The target is a colicin D immunity protein domain-containing protein from Acetobacteraceae.

Target sequence: MSEDPLALSPFVTLIRDFLAGRIDADAFERGYLRASREDGQHRPRAVFLVLDTLFADVDAYCPDPALRGPDDLDAAALREAAARAAARLEALGLYQ

Starting minibinder sequence: MSERVEKLYNRLRYIADNEPGDAAPKAERWYRNFAAEDGVSDEELSFAEEIFERAIPIIRRRERRRRAAQ

The two are predicted to dock like this:
Amino acid sequence: MSEDPLALSPFVTLIRDFLAGRIDADAFERGYLRASREDGQHRPRAVFLVLDTLFADVDAYCPDPALRGPDDLDAAALREAAARAAARLEALGLYQ
Amino acid sequence: MSERVEKLYNRLRYIADNEPGDAAPKAERWYRNFAAEDGVSDEELSFAEEIFERAIPIIRRRERRRRAAQ
Repeated sequence: MSEDPLALSPFVTLIRDFLAGRIDADAFERGYLRASREDGQHRPRAVFLVLDTLFADVDAYCPDPALRGPDDLDAAALREAAARAAARLEALGLYQ
Repeated sequence: MSERVEKLYNRLRYIADNEPGDAAPKAERWYRNFAAEDGVSDEELSFAEEIFERAIPIIRRRERRRRAAQ
């Protein structure tokens, strides 16, 4: 039985898989951007801002160090961003 | 989010995705105009500020990346 009233499952699954090492940063980026593009769900402000903050971090991810600017993220920094998103969702009761 | 804030968010996202060149000044004008509208609540202003603060780095980063690819 799906208990996903805010339709967070695509995002939570991606975050969990990335933090567990089941997918790499490139796969996480592709999946997150796809999920964001397909998303039409209206959510409470606190939840929206968690997802939008992580979206901005995914946008800043640059896997090629030769192209990475000072404000860009490598894979380790992106993992830290995903961990912060997971912690915020957990505090809201929306992540395991 | 309110309809007003949602319209602002969608407009800023459109600018980030589709407006090479003048994207940052255009996004700023939309935000300023939103903040100046009669009837916008303090909660709407606070939310719009959060949205704007996140949109501007995306716009600027995408412009930097486009220039670097030339």

All structures and binding effects described here are computed predictions, not measurements.

## Round 1: F47->A

Binder F47, in helix 3, rests against target R45, F48 and L49. The F47->A variant is predicted to bind far worse than the starting design, which remains the baseline.

The variant has no reliably modelled complex. A methyl group cannot cover the surface that a phenyl ring does, so the loss probably reflects a gap at a central hydrophobic contact.

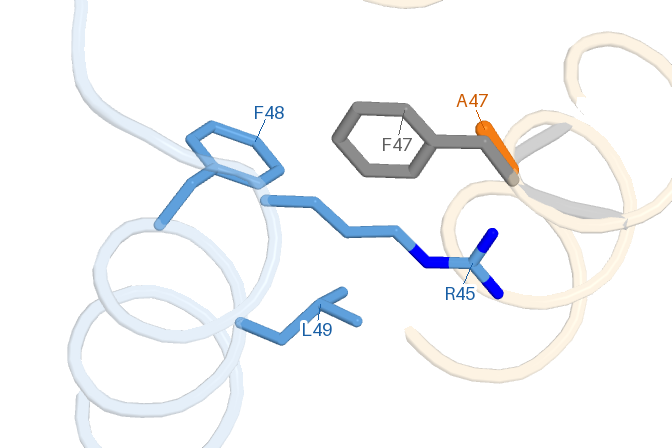
F47->A is overlaid on the baseline pose near target R45, F48 and L49, with the old side chain gray, the new one orange and target residues blue. In every panel, a dashed line is a polar contact in that particular model; a bond that most other predictions lack is treated as absent in the text.

## Round 2: Y9->F

Binder Y9, in helix 1, contacts target F48 and hydrogen-bonds to target D52. Variant Y9->F is classed as strongly affinity-enhancing in the prediction and becomes the baseline.

F9 keeps the contact with target F48 and gives up the hydrogen bond, while binder R13 gains a salt bridge with target D52. Removing the hydroxyl may free that carboxylate for a charged partner while preserving the aromatic packing.

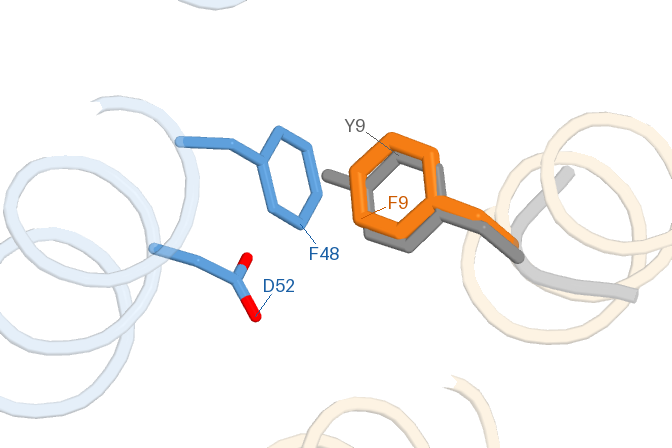
Y9->F is shown with target F48 and D52.

## Round 3: R54->L

Binder R54, in helix 3, lies against target L49 and D52 and hydrogen-bonds to target T53. For this binder, R54->L is predicted to help binding greatly, and it is carried forward.

L54 touches target D52 and T53, without the hydrogen bond. Arginine forms no salt bridge here despite the nearby aspartate. A compact, helix-favoring leucine plausibly fills the space without the cost of partly burying a flexible, charged side chain.

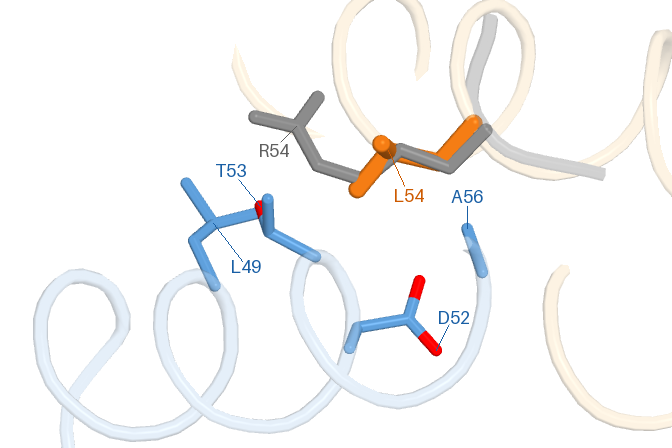
R54->L is shown with target L49, D52, T53 and A56.

## Round 4: R13->L/L54->M/R61->E

Binder R13 pairs with target D52 and touches target F55. In helix 3, binder L54 contacts target D52 and T53, while binder R61 lies against target D59 and A60 and forms a salt bridge with the aspartate. Modelled against the target, the variant shows a large loss in affinity, and the baseline is kept.

No dependable binding mode emerges. Leucine cannot replace the salt bridge at position 13, and glutamate at 61 would bring a negative charge close to target D59. Either could be costly, but neither can be separated from the effect of L54->M.

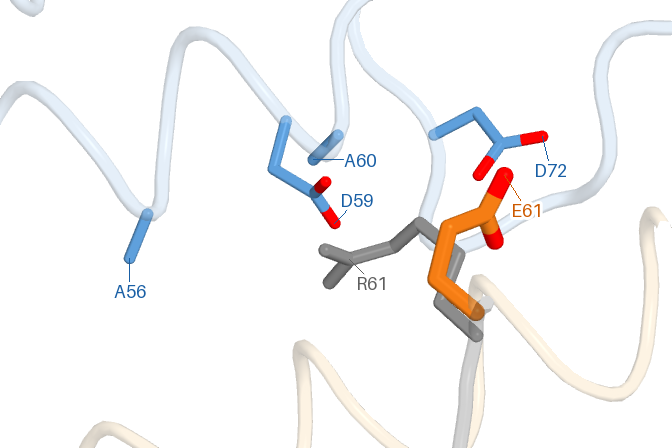
R61->E is overlaid on the baseline pose near target A56, D59, A60 and D72.

## Round 5: S46->D/R61->M/R65->L

All three positions lie in helix 3. Binder S46 hydrogen-bonds to target R45, and binder R61 pairs with target D59. Binder R65 hydrogen-bonds to the backbone of target D59 and forms a salt bridge with target D72. The variant is expected to bind far more weakly and is not adopted.

Its position on the target is uncertain. Methionine and leucine retain nonpolar bulk but remove the positive charges facing an acidic patch, which is a likely cause. Aspartate at 46 could in principle pair with target R45, but its individual effect is unknown.

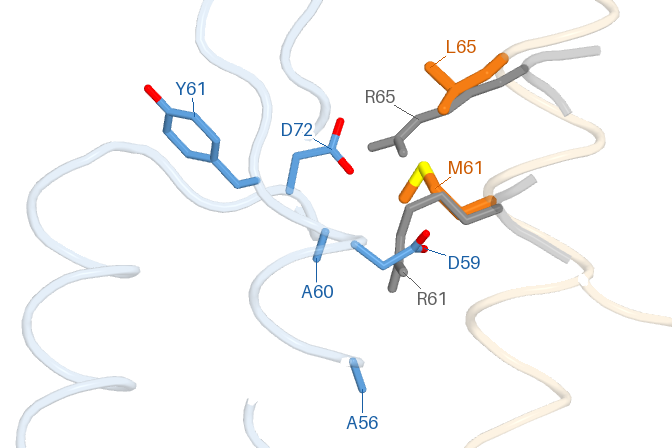
R61->M and R65->L are overlaid on the baseline pose near target A56, D59, A60, Y61 and D72.

## Round 6: E6->F

Binder E6, in helix 1, lies against target H42 and hydrogen-bonds to it. Variant E6->F is classed as affinity-preserving in the model, and the baseline is unchanged.

F6 touches target G40 and H42, and binder M1 gains a backbone-to-backbone hydrogen bond with target R43. The new contacts along this target loop may roughly offset the lost side-chain hydrogen bond.

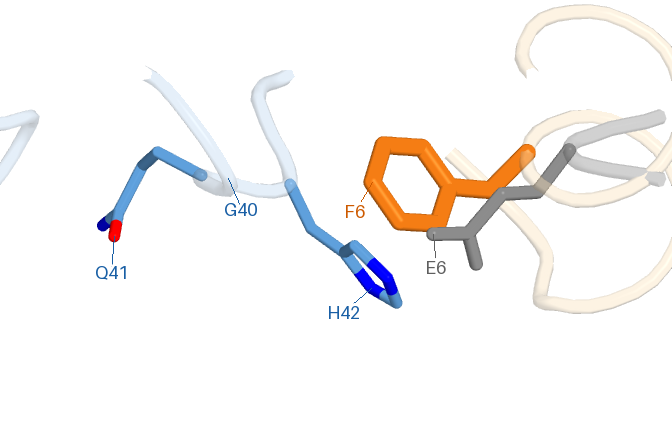
E6->F is shown with target G40, Q41 and H42.

## Round 7: E50->Q

Binder E50, in helix 3, forms a salt bridge with target R45 and contacts target L49. For this binder, E50->Q is predicted to be binding-neutral and is not retained.

Q50 hydrogen-bonds to target R45 and still touches target L49, while binder E6 loses its packing against target H42. Glutamine has nearly the same shape as glutamate, which suggests that reach and hydrogen bonding suffice here without a charge.

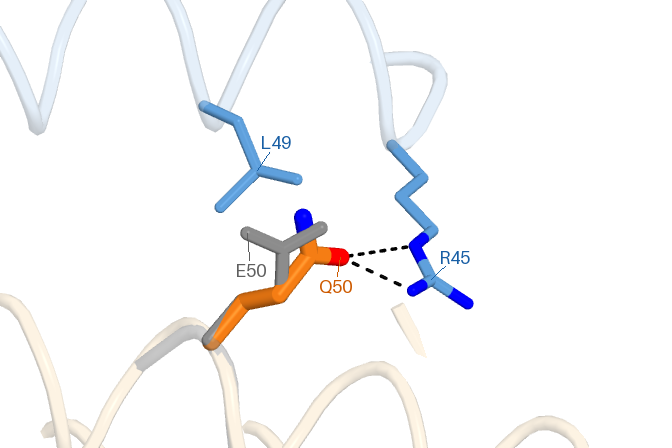
E50->Q is shown with target R45 and L49.

## Round 8: Y31->F/S46->A/L54->R

Binder Y31, in helix 2, has no persistent target contact. Binder S46 hydrogen-bonds to target R45, and binder L54 sits against target D52 and T53. Assessed against the target, the variant gives a large predicted drop in affinity, so the baseline stands.

The model cannot place this binder with confidence. L54->R reverses the favorable substitution of round 3 and probably contributes. Losing the hydroxyls at positions 46 and 31 may add to the effect, at the interface and within the binder respectively.

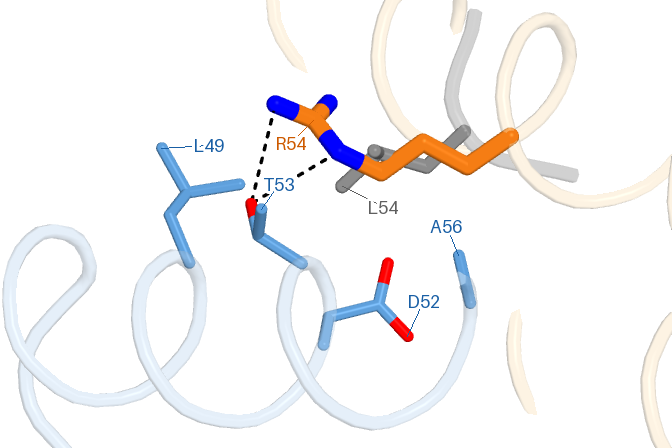
L54->R is shown with target L49, D52, T53 and A56.

## Round 9: E50->Q/I58->N/R65->T

Binder E50 engages target R45 and L49. Further along helix 3, binder I58 contacts target F55, A56 and D59, and binder R65 bonds to target D72 and the backbone of target D59. The variant is predicted to bind much less well and is set aside.

No reliable complex is obtained. Because E50->Q alone is neutral, the other substitutions are the likelier causes. Asparagine puts a polar amide on a largely nonpolar contact, and threonine lacks the charge and reach to pair with target D72.

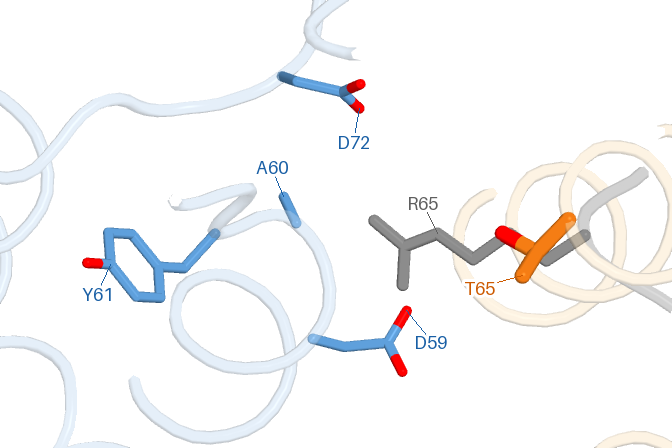
R65->T is overlaid on the baseline pose near target D59, A60, Y61 and D72.

## Round 10: F9->L/R13->V/F47->Y

Binder F9 and F47 both contact target F48, and the latter also touches target R45 and L49. Binder R13 engages target D52 and F55. The prediction marks this variant as strongly affinity-lowering, and the baseline is retained.

The binding geometry is unresolved. Leucine removes an aromatic ring, valine removes a salt bridge, and tyrosine adds a hydroxyl to a hydrophobic contact. Each is a plausible liability, but the round does not distinguish them.

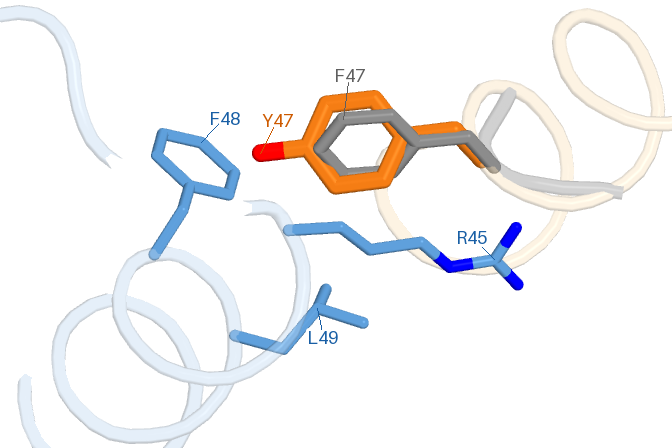
F47->Y is overlaid on the baseline pose near target R45, F48 and L49.

## Round 11: R61->V

Binder R61 lies against target D59 and A60 and forms a salt bridge with the aspartate. For this binder, R61->V is expected to hinder binding severely and is not carried forward.

This substitution alone leaves the complex without a trustworthy model. Valine is short, uncharged and less suited to a helix. Together with the variants carrying glutamate or methionine here, the result suggests that a long, positive side chain is needed opposite target D59.

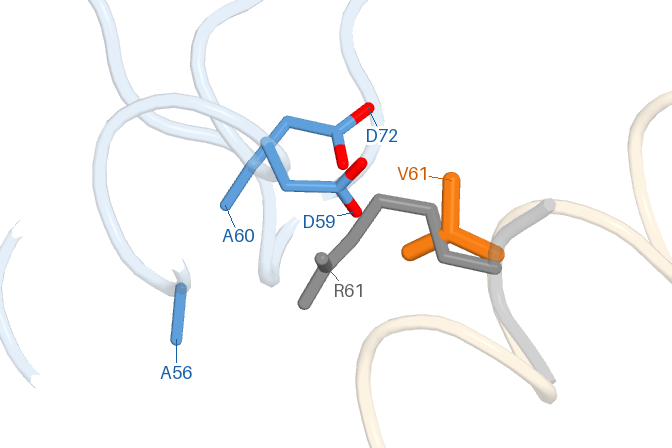
R61->V is overlaid on the baseline pose near target A56, D59, A60 and D72.

## Round 12: N33->E

Binder N33, in helix 2, makes no steady contact with the target. Variant N33->E, modelled against the target, shows essentially no change in affinity, and the baseline stays.

E33 also remains clear of the target, which probably explains why the added charge is tolerated.

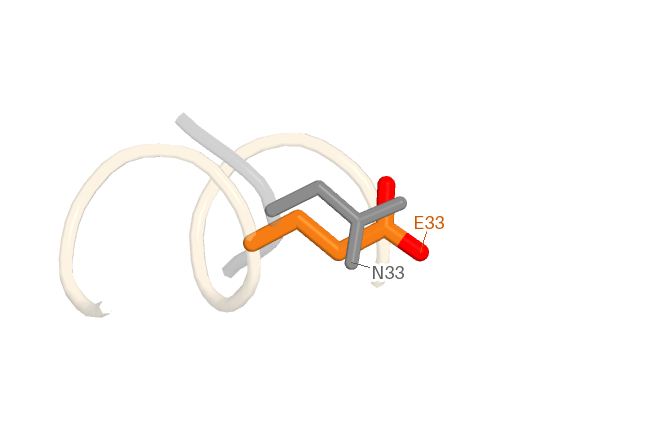
N33->E is shown with no target residue close enough to be drawn.

## Round 13: E6->F/P57->A/I58->V

Binder E6 contacts and hydrogen-bonds to target H42. In helix 3, binder P57 has no lasting target contact, while binder I58 touches target F55, A56 and D59. The variant is predicted to bind better and becomes the baseline, with all three substitutions.

F6 lies along target G40, Q41 and H42. V58 keeps target A56 and D59 but no longer reaches target F55, and A57 makes no steady contact. Binder E3 gains a hydrogen bond to target H42, and binder R65 gains contact with target A60.

E6->F alone is neutral, so the gain appears to need at least one of the helix 3 substitutions. Replacing proline restores a backbone amide hydrogen and may regularize the helix, but no variant isolates this effect.

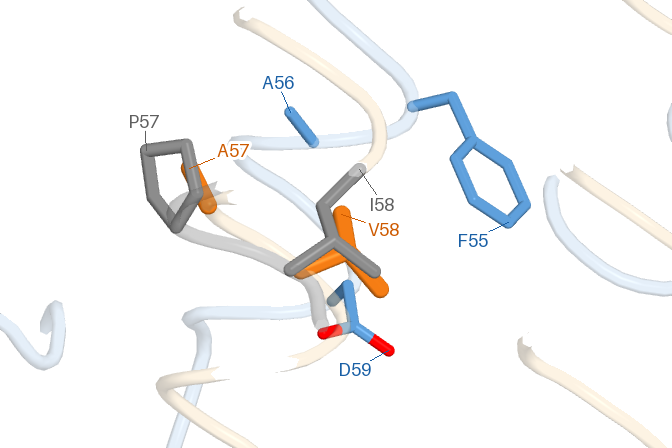
I58->V and P57->A are shown with target F55, A56 and D59.

## Round 14: D42->P

Binder D42, at the start of helix 3, has no persistent target contact. Variant D42->P is classed as affinity-preserving by the prediction and is not adopted.

P42 likewise stays off the interface. Proline is often accommodated in the first turn of a helix, which may explain the tolerance.

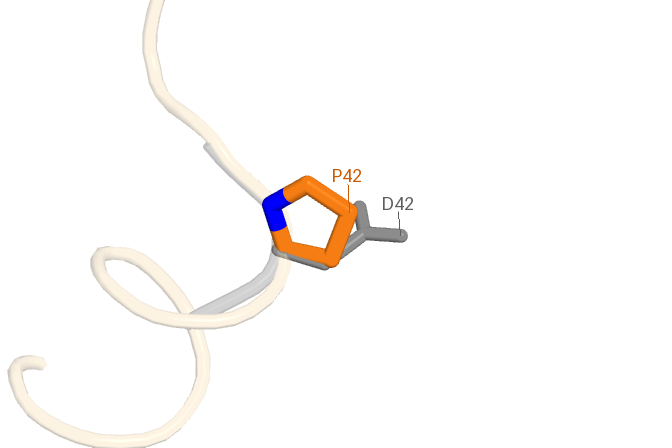
D42->P is shown with no target residue close enough to be drawn.

## Round 15: E3->L/V5->T/K7->E

In helix 1, binder E3 hydrogen-bonds to target H42, while binder V5 and K7 make no steady target contact. For this binder, the combination is modelled as binding-neutral, leaving the baseline in place.

L3 only grazes target H42, and T5 and E7 remain off the interface. The lost hydrogen bond seems to contribute little, although the substitutions could offset one another.

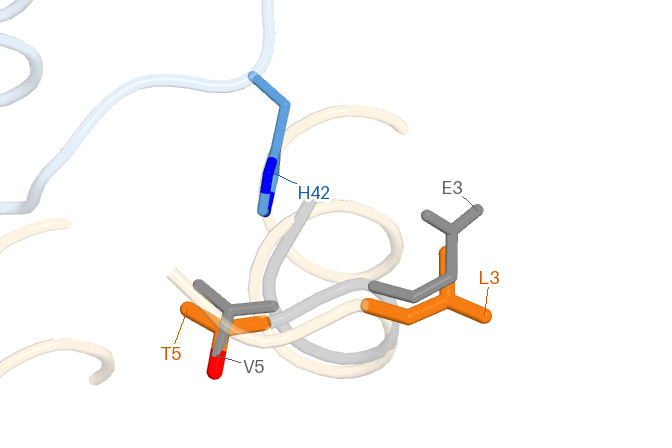
E3->L and V5->T are shown with target H42.

## Round 16: E3->L

Here only binder E3, the hydrogen-bond partner of target H42, is replaced. Against the target, variant E3->L gives about the same computed affinity, and the baseline is kept.

L3 again makes marginal contact with target H42. Binder M1 now touches that histidine and hydrogen-bonds to it through its backbone, while binder F6 loses contact with target G40. The binder's N-terminus appears able to meet this loop in several comparable ways.

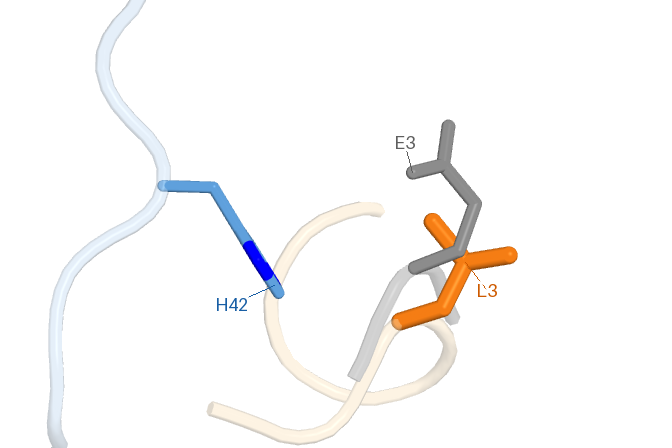
E3->L is shown with target H42.

## Round 17: E50->Q

In the current baseline, binder E50 still pairs with target R45 and touches target L49. The E50->Q variant is predicted to bind about as well and is not retained.

Q50 again replaces the salt bridge with a hydrogen bond and keeps the contact with target L49. Binder M1 gains a backbone-to-backbone hydrogen bond with target R43. Agreement with round 7 supports the inference that the charge at position 50 is dispensable.

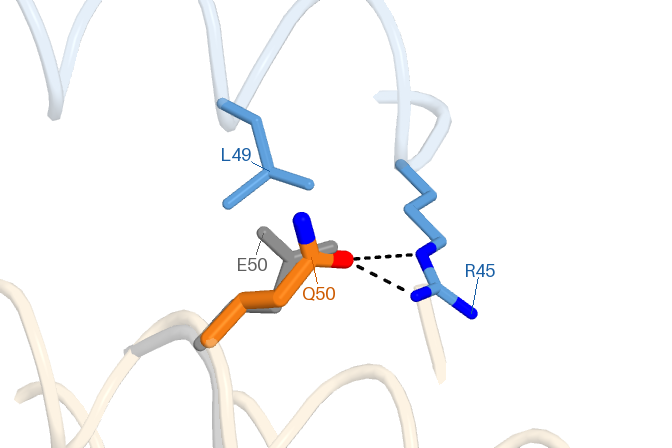
E50->Q is shown with target R45 and L49.

## Final design and target preferences

The best design is the round 13 variant, which differs from the start by E6->F/Y9->F/R54->L/P57->A/I58->V. It has a confidently modelled interface and is predicted to bind far better than the starting design.

Final sequence: MSERVFKLFNRLRYIADNEPGDAAPKAERWYRNFAAEDGVSDEELSFAEEIFELAIAVIRRRERRRRAAQ

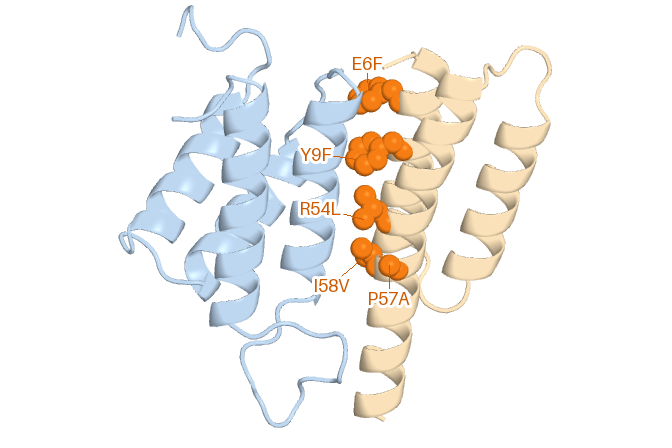
The final complex shows the target in pale blue and the binder in pale orange, with side chains that differ from the start as orange spheres.

The predictions favor a hydrophobic center around target F48 and L49, supplied by phenylalanine at binder positions 9 and 47 and supported by binder I51. They favor leucine over arginine at binder 54, against target D52 and T53. A nonpolar side chain appears to suit binder 58, with alanine in place of proline at 57, although these preferences rest on combined substitutions.

The target's acidic residues appear to call for long, positive side chains. Binder R13 pairs with target D52, binder R61 and R62 with target D59, binder R64 with target D71, and binder R65 with target D72. The evidence is direct for R61, comes only from combinations for R13 and R65, and is purely structural for R62 and R64.

The models allow more freedom at binder 3 and 6 beside target H42, at binder 50, where glutamate and glutamine serve equally, and at the noncontacting binder positions 33 and 42. They argue against shrinking binder F47, restoring the hydroxyl at binder 9, and placing neutral or acidic side chains where arginines face the target's aspartates.